A histidine at the end of a β-strand marked the binding site on this target, a bacterial JAB domain-containing protein. In the starting design, a 65-residue minibinder, a tryptophan lay against that histidine, while the strand carrying it paired with target strands on both sides. All structures and binding outcomes described here were computed, and none came from an assay.

Target sequence: MLFIELISLGTINATLVEPMEVFSLALQKRAVKIMLCHNHPSGELTPSENDKNLTDRLIQVGIIVNTHVIDHLIISDKSYLSFANTGLLQELEKSTKYVPKYVLEQRLKKEAAEIAKRNEKIEIAKNLKRKGIDTGTIADSTGLTIEEVEKLRVKNK

Starting binder: MSDYVFPKNGDQWLVVLIADDKRSELRALQELARNVADINPELKRTLEERARQVEREIEEEEAAQ

Co-folded model of the target and the binder:
Amino acid sequence: MLFIELISLGTINATLVEPMEVFSLALQKRAVKIMLCHNHPSGELTPSENDKNLTDRLIQVGIIVNTHVIDHLIISDKSYLSFANTGLLQELEKSTKYVPKYVLEQRLKKEAAEIAKRNEKIEIAKNLKRKGIDTGTIADSTGLTIEEVEKLRVKNK
Amino acid sequence: MSDYVFPKNGDQWLVVLIADDKRSELRALQELARNVADINPELKRTLEERARQVEREIEEEEAAQ
């Protein structure tokens, strides 16, 4: 069941959002996930220190009460920023550091894609090995080393 | 159920509360898309596209049952 609730209006100096009020409402509505949305009429998408501190507090309380913050969107008239898409949400979940690691996120994304491609090649190699294809041919076809192919365990079912 | 539209000139925070199911997530994406339509048409389209992806996942799960 979806509920959208206004929890705060921004001020010139600060936006006041209390975790107790957010999670008390989430409990009443039986929510297990929350998403935060915050507009910046100025067009600035960079999270402020207050934005990051509030988000960190809500994440930490949410872990304790099993009502997880799944994203925070900062919205302007021309674009938006997602804490989850930029890796900032994950950083706040693991530490209190607020320095974005967008470059590391791109590197990890590339590494994850390469691991997925390799895992696909391993599955192909297992299928070929089960069919009795020789190790050298499997290695040439998949790009795995001969040693890697020899270590693969296969079922003859 | 509350409907709320972001003001064009206000600095506001919304909390979207989602129950434990993909249909609740689908509704959340669709409702948020409506709430941002006047502020950010590009985000509206992105949220609608993500909602279609969730809808396909629901259909795939139901077909697998």

Each candidate was built on the baseline, the best design up to that point. Substitutions always refer to the binder.

## Candidate 1: positions 6 and 43

In Phe6→Val/Leu43→Ala, loop residue Phe6 had rested on target Asn39 and Ile75, and Leu43, in the second helix, on target Ile75 and Tyr80. Benchmarked against the baseline, the variant ranked far lower for predicted binding. It could not be placed reliably on the target. Shrinking both side chains probably stripped hydrophobic cover from around Ile75.

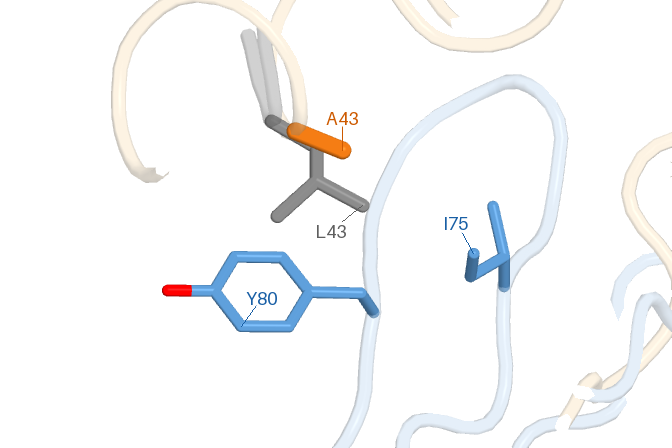
Leu43→Ala, laid onto the earlier design's pose, beside target Ile75 and Tyr80, with the old side chain gray, the new one orange and target residues blue. These views use one predicted model apiece and draw its polar contacts as dashes; only those that persist from model to model count as bonds in the text.

## Candidate 2: positions 11 and 17

Asp11→Pro/Leu17→Phe altered both ends of the strand. Asp11 had hydrogen-bonded to target His38 and the Gly10 backbone, while Leu17 sat among target Phe3, Leu25, Ala26, Lys29, Ala31 and Ile34. The variant was predicted to be about as good a binder as the baseline and was not kept. Proline gave up both bonds and met target Pro41, and phenylalanine reached target Glu5 and Val22, so losses and gains may have cancelled.

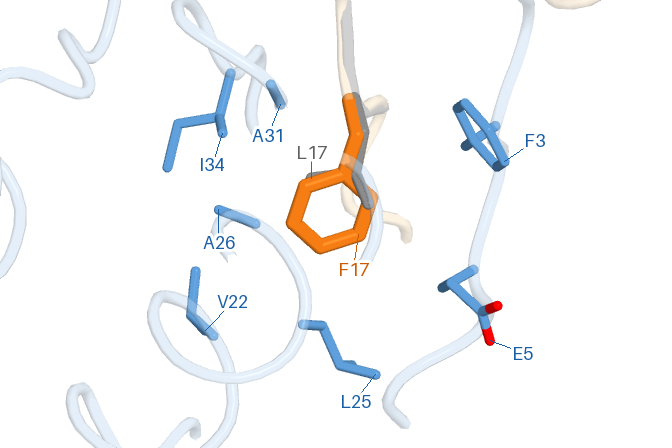
Leu17→Phe among target Phe3, Glu5, Val22, Leu25, Ala26, Ala31 and Ile34.

## Candidate 3: positions 11 and 29

Asp11→Tyr/Leu29→Phe replaced the same aspartate along with a first-helix leucine that had no steady target contact. The pair pushed predicted binding upward and became the baseline. Tyr11 kept the backbone bond to target Gly10 and spread over Thr11, Ile12 and the loop from His38 to Pro41, while Phe29 reached target Met35. Both rings plausibly buried more surface, though their contributions could not be separated.

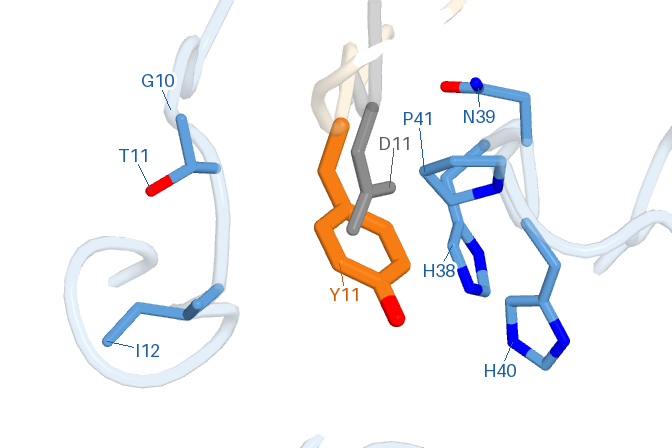
Asp11→Tyr with target Gly10, Thr11, Ile12 and His38 through Pro41.

## Candidate 4: position 43

Leu43→Ala, now alone, shortened a side chain touching target Leu73, Ile75 and Tyr80. The variant was expected to bind less avidly than the baseline. Alanine retained only Tyr80, and a new salt bridge from binder Arg50 to target Asp71 did not compensate. A methyl group was apparently too small to cover this hydrophobic patch.

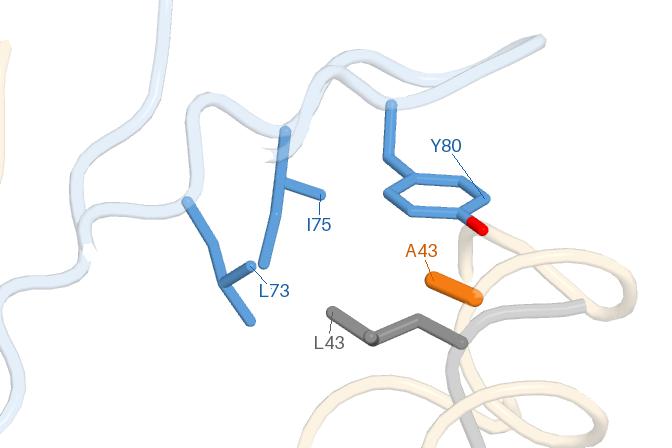
Leu43→Ala facing target Leu73, Ile75 and Tyr80.

## Candidate 5: positions 11 and 46

Tyr11→Ile/Thr46→Arg exchanged the ring lying along the target's His38 loop and a second-helix threonine that grazed target Tyr80. The variant ranked about level for predicted binding, and the baseline stayed. Ile11 held the Gly10 backbone bond and touched target His38 and Pro41, while Arg46 lay against Tyr80. Either the tyrosine's wider reach was dispensable or arginine made up for it.

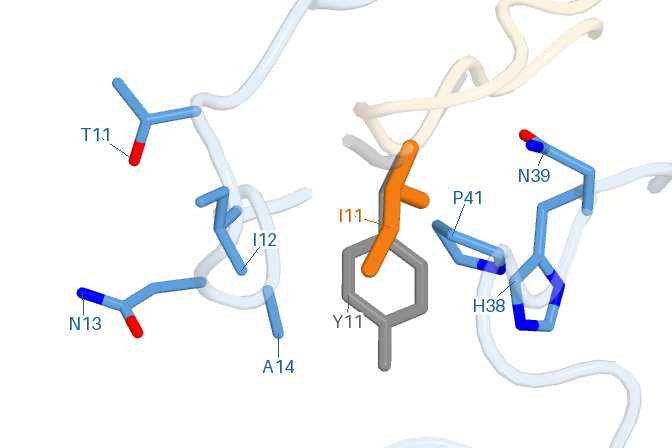
Tyr11→Ile near target Thr11, Ile12, His38, Asn39 and Pro41.

## Candidate 6: positions 32 and 39

Leu32→Asn/Ile39→Ser made two first-helix positions polar. Leu32 had touched target Ile4, and Ile39 had brushed target Ile75, Ser76 and Asp77. The variant was modelled as a far worse binder than the baseline, with no dependable docking arrangement. Such light contacts hardly explained the drop, so the two side chains may also have supported the binder's fold.

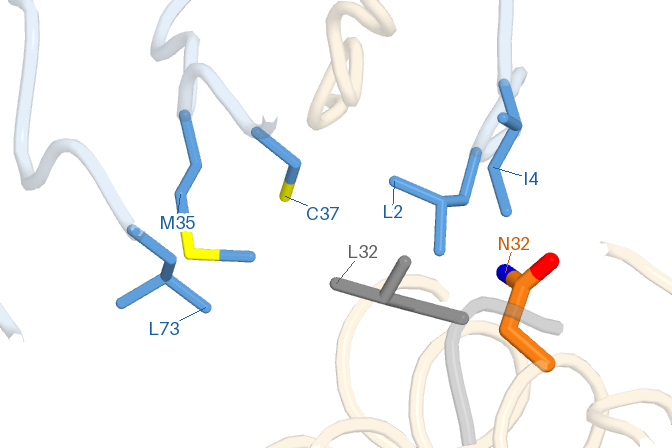
Leu32→Asn near target Leu2, Ile4, Met35, Cys37 and Leu73.

## Candidate 7: positions 14 and 31

Leu14→Val/Glu31→Asp trimmed a strand leucine that touched target Ile4 and Leu6 and a first-helix glutamate that leaned on Ile4. Predicted binding essentially did not move, and neither was kept. Val14 preserved those contacts and the backbone bond to target Cys37, against which it now also nestled, while Asp31 scarcely reached Ile4. Valine suits strands, which may have offset its smaller size.

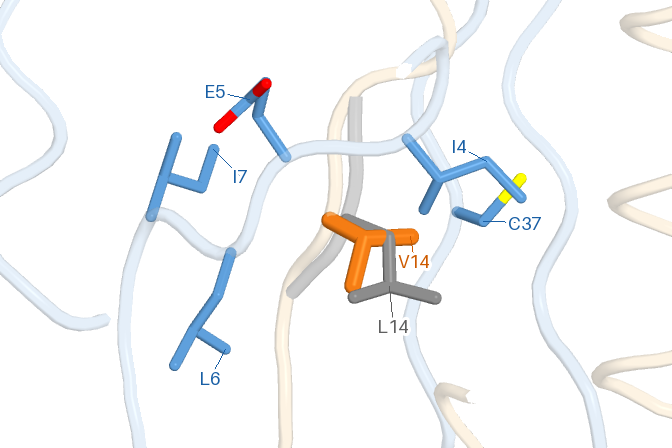
Leu14→Val beside target Ile4, Leu6 and Cys37.

## Candidate 8: positions 28 and 31

Ala28→Phe/Glu31→Asn changed a first-helix alanine with no steady target contact in this baseline, and again the glutamate on target Ile4. The variant was expected to bind far less avidly than the baseline. No trustworthy complex emerged. Since shortening Glu31 had been tolerated in candidate 7, crowding by the new ring was a reasonable suspect, although asparagine is also a poor helix former.

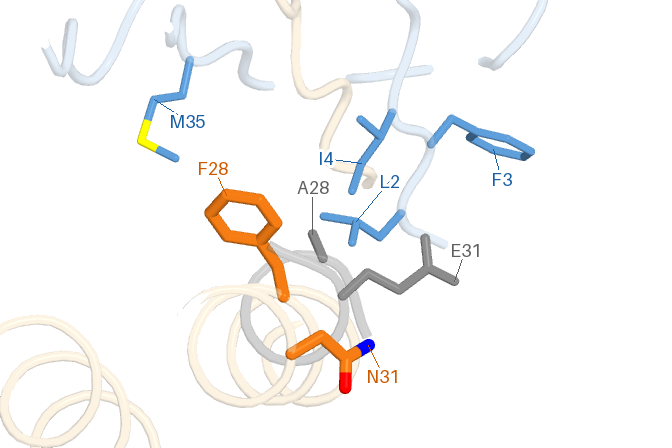
Ala28→Phe/Glu31→Asn near target Leu2, Phe3, Ile4 and Met35.

## Candidate 9: positions 14 and 42

Leu14→Ile/Glu42→Pro revisited the leucine on target Ile4 and Leu6 and replaced a glutamate that touched target Tyr80 early in the second helix. The variant ranked higher for predicted binding and became the baseline. Ile14 met target Leu6 and Cys37, Pro42 stayed on Tyr80, and binder Arg50 gained a salt bridge to target Asp71 and hydrogen bonds to Ser82 and Asn85. Proline may have steadied the start of the helix, or isoleucine the strand; neither was tested alone.

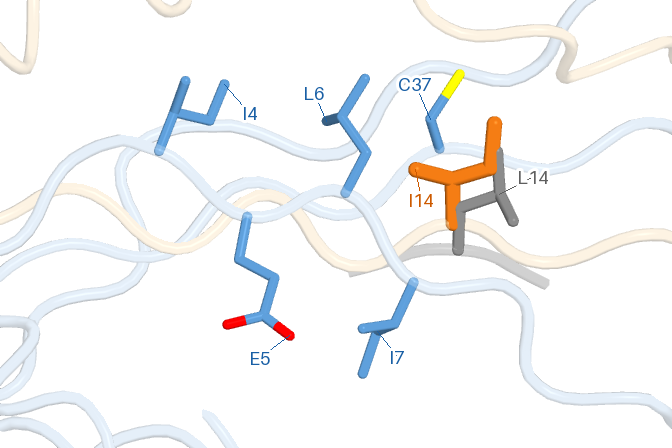
Leu14→Ile beside target Ile4, Leu6 and Cys37.

## Candidate 10: position 18

Ile18→Met changed the last strand residue, which touched target Lys33 and made backbone bonds to Val32 and Lys33. The variant was predicted to be about as good a binder as the baseline and was set aside. Methionine kept the bonds and extended to target Ile34, Met35 and Ile70. The cost of ordering a flexible side chain may have absorbed that gain.

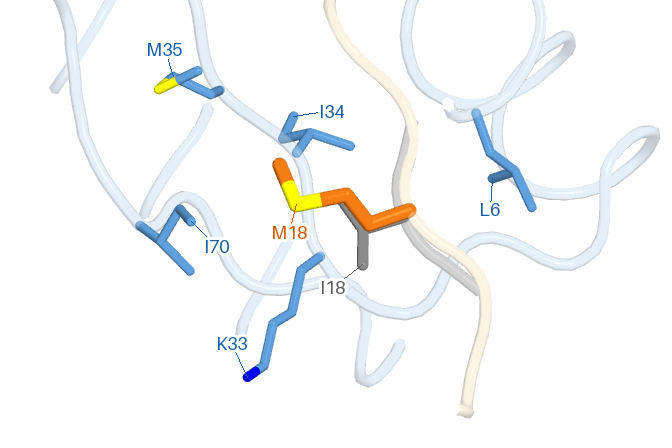
Ile18→Met with target Lys33, Ile34, Met35 and Ile70.

## Candidate 11: positions 14 and 43

Ile14→Val/Leu43→His altered the residue on target Leu6 and Cys37 and the leucine covering target Leu73, Ile75 and Tyr80. The pair drove predicted binding sharply downward, leaving the binder's placement uncertain. Valine had been tolerated in candidate 7, so the likelier cause was a polar histidine ring on that greasy patch.

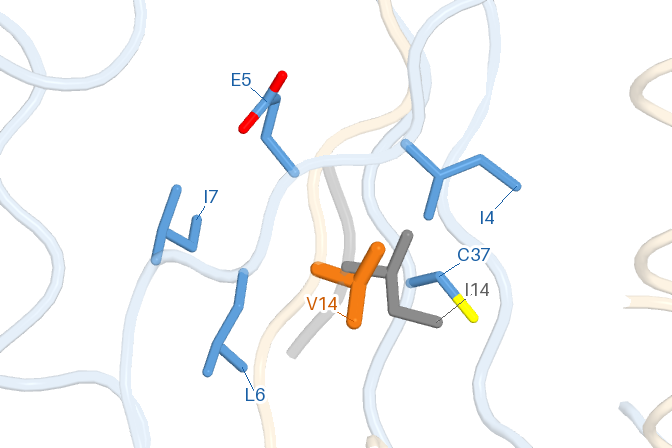
Ile14→Val beside target Ile4, Leu6 and Cys37.

## Candidate 12: positions 9 and 47

Asn9→Asp/Leu47→Tyr involved two marginal contacts, loop residue Asn9 with target Pro41 and second-helix Leu47 with target Leu73. The variant was expected to bind far less avidly than the baseline. Asp9 remained peripheral, but Tyr47 pressed onto target Met35 and Leu73, which lost their contacts with binder Phe29 and Leu43, respectively. Binder Arg50 also let go of target Ser82. The tyrosine seemed to displace useful neighbours, though the added charge could have contributed.

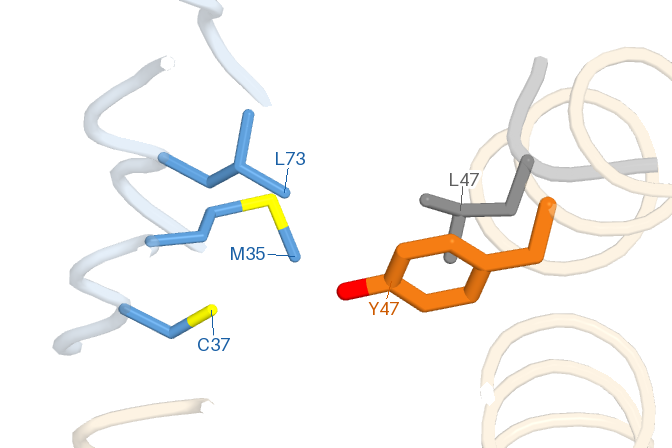
Leu47→Tyr against target Met35, Cys37 and Leu73.

## Candidate 13: position 43

Leu43→Pro returned to the leucine on target Leu73, Ile75 and Tyr80. Against the baseline, the variant ranked far lower for predicted binding. No bound position could be assigned with confidence. Like alanine, proline lacked the reach to cover the patch, and directly after Pro42 it may also have distorted the helix.

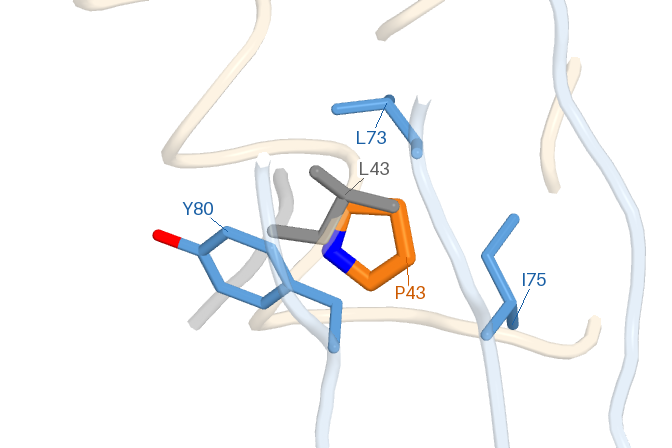
Leu43→Pro facing target Leu73, Ile75 and Tyr80.

## Candidate 14: positions 15 and 29

Val15→Ser/Phe29→Gly replaced a strand valine lodged among target Ile7, Ile34 and Leu36 and the ring on target Met35. The variant was modelled as a worse binder than the baseline. Ser15 made a backbone bond to target Glu5 but touched only Ile7 of its former partners, and Gly29 had no lasting contact. Lost hydrophobic burial was the probable cause, perhaps compounded by glycine loosening the helix.

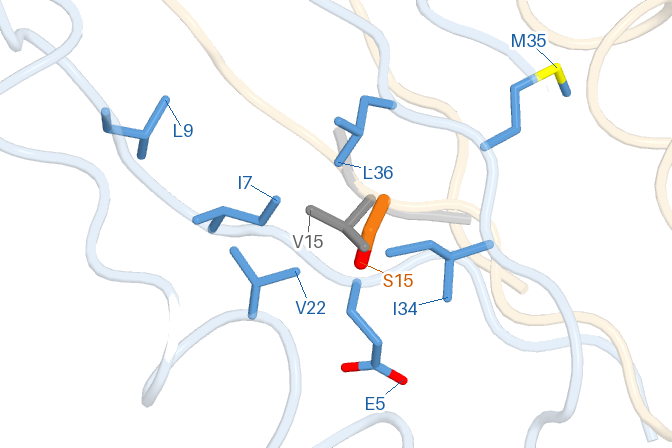
Val15→Ser among target Glu5, Ile7, Ile34 and Leu36.

## Candidate 15: position 46

Thr46→Asp changed a threonine that by now both leaned on and hydrogen-bonded to target Tyr80. The substitution raised predicted binding and was carried forward. Asp46 kept both interactions and bonded to target Asn85, which binder Arg50 released. A carboxylate accepts hydrogen bonds well, and it probably suited the job of bridging the tyrosine and asparagine.

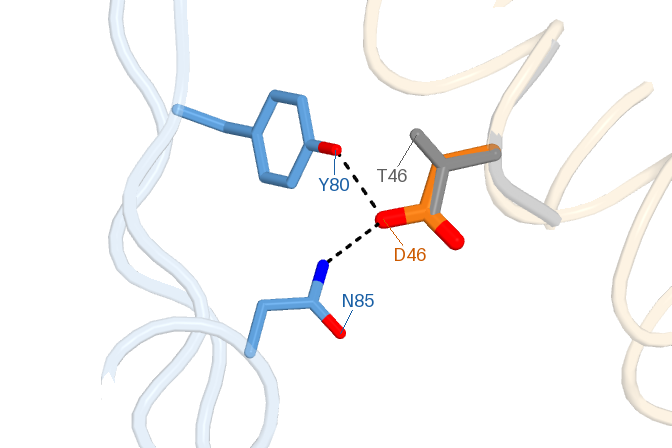
Thr46→Asp with target Tyr80 and Asn85.

## Candidate 16: position 25

Glu25→Trp replaced a first-helix glutamate that formed a salt bridge with target Lys33. The variant was expected to bind far less avidly than the baseline. Tryptophan lay against the lysine, and binder Ala28 met target Leu2, but the charge pair was gone. That loss probably mattered, particularly as binder Lys22 sat close to the same positive charge in the baseline.

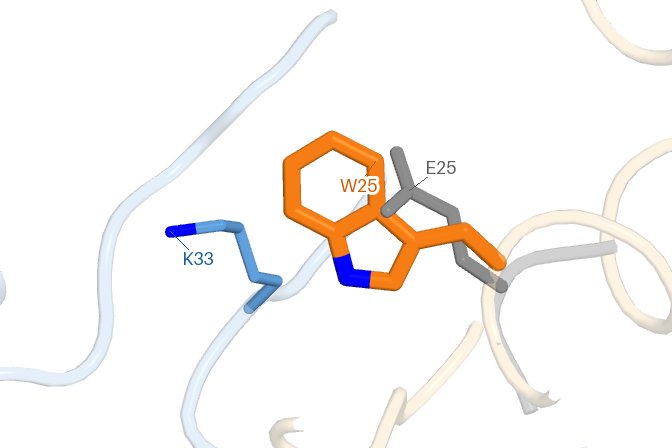
Glu25→Trp beside target Lys33.

## The final design

Candidate 15 was the best overall, carrying Asp11→Tyr/Leu14→Ile/Leu29→Phe/Glu42→Pro/Thr46→Asp. It ranked far above the start for predicted binding, with a confidently modelled interface.

Final binder: MSDYVFPKNGYQWIVVLIADDKRSELRAFQELARNVADINPPLKRDLEERARQVEREIEEEEAAQ

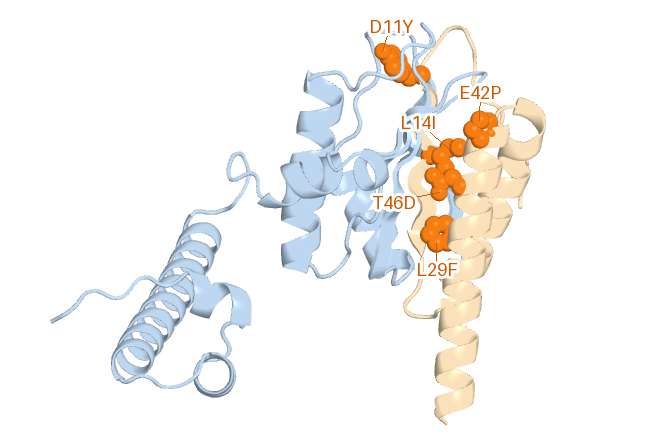
The final complex, with the target pale blue, the binder pale orange and side chains that differ from the start as orange spheres.

## What the target wanted

The predictions favored a binder strand, residues 11 to 18, bonded through its backbone to target strands on both sides. Trp13, never varied, lay against target His38, and hydrophobic side chains occupied positions 14, 15 and 17. Positions 11, 14, 17 and 18 accepted some nonpolar alternatives without clear gain.

On the helices, the clearest preferences were leucine at 43 over target Leu73, Ile75 and Tyr80, glutamate at 25 opposite Lys33, and aspartate at 46 between Tyr80 and Asn85, with nearby Arg50 pairing with target Asp71. Tyr11 with Phe29, and Ile14 with Pro42, were favored as pairs.

The predictions argued against alanine or proline at 43 and against trading the Lys33 salt bridge for bulk. Less certainly, because other substitutions came along, they disfavored large rings at 28 or 47, histidine at 43, and small or polar replacements at 6, 15, 29, 32 and 39. Touching more of the target did not by itself improve predicted binding.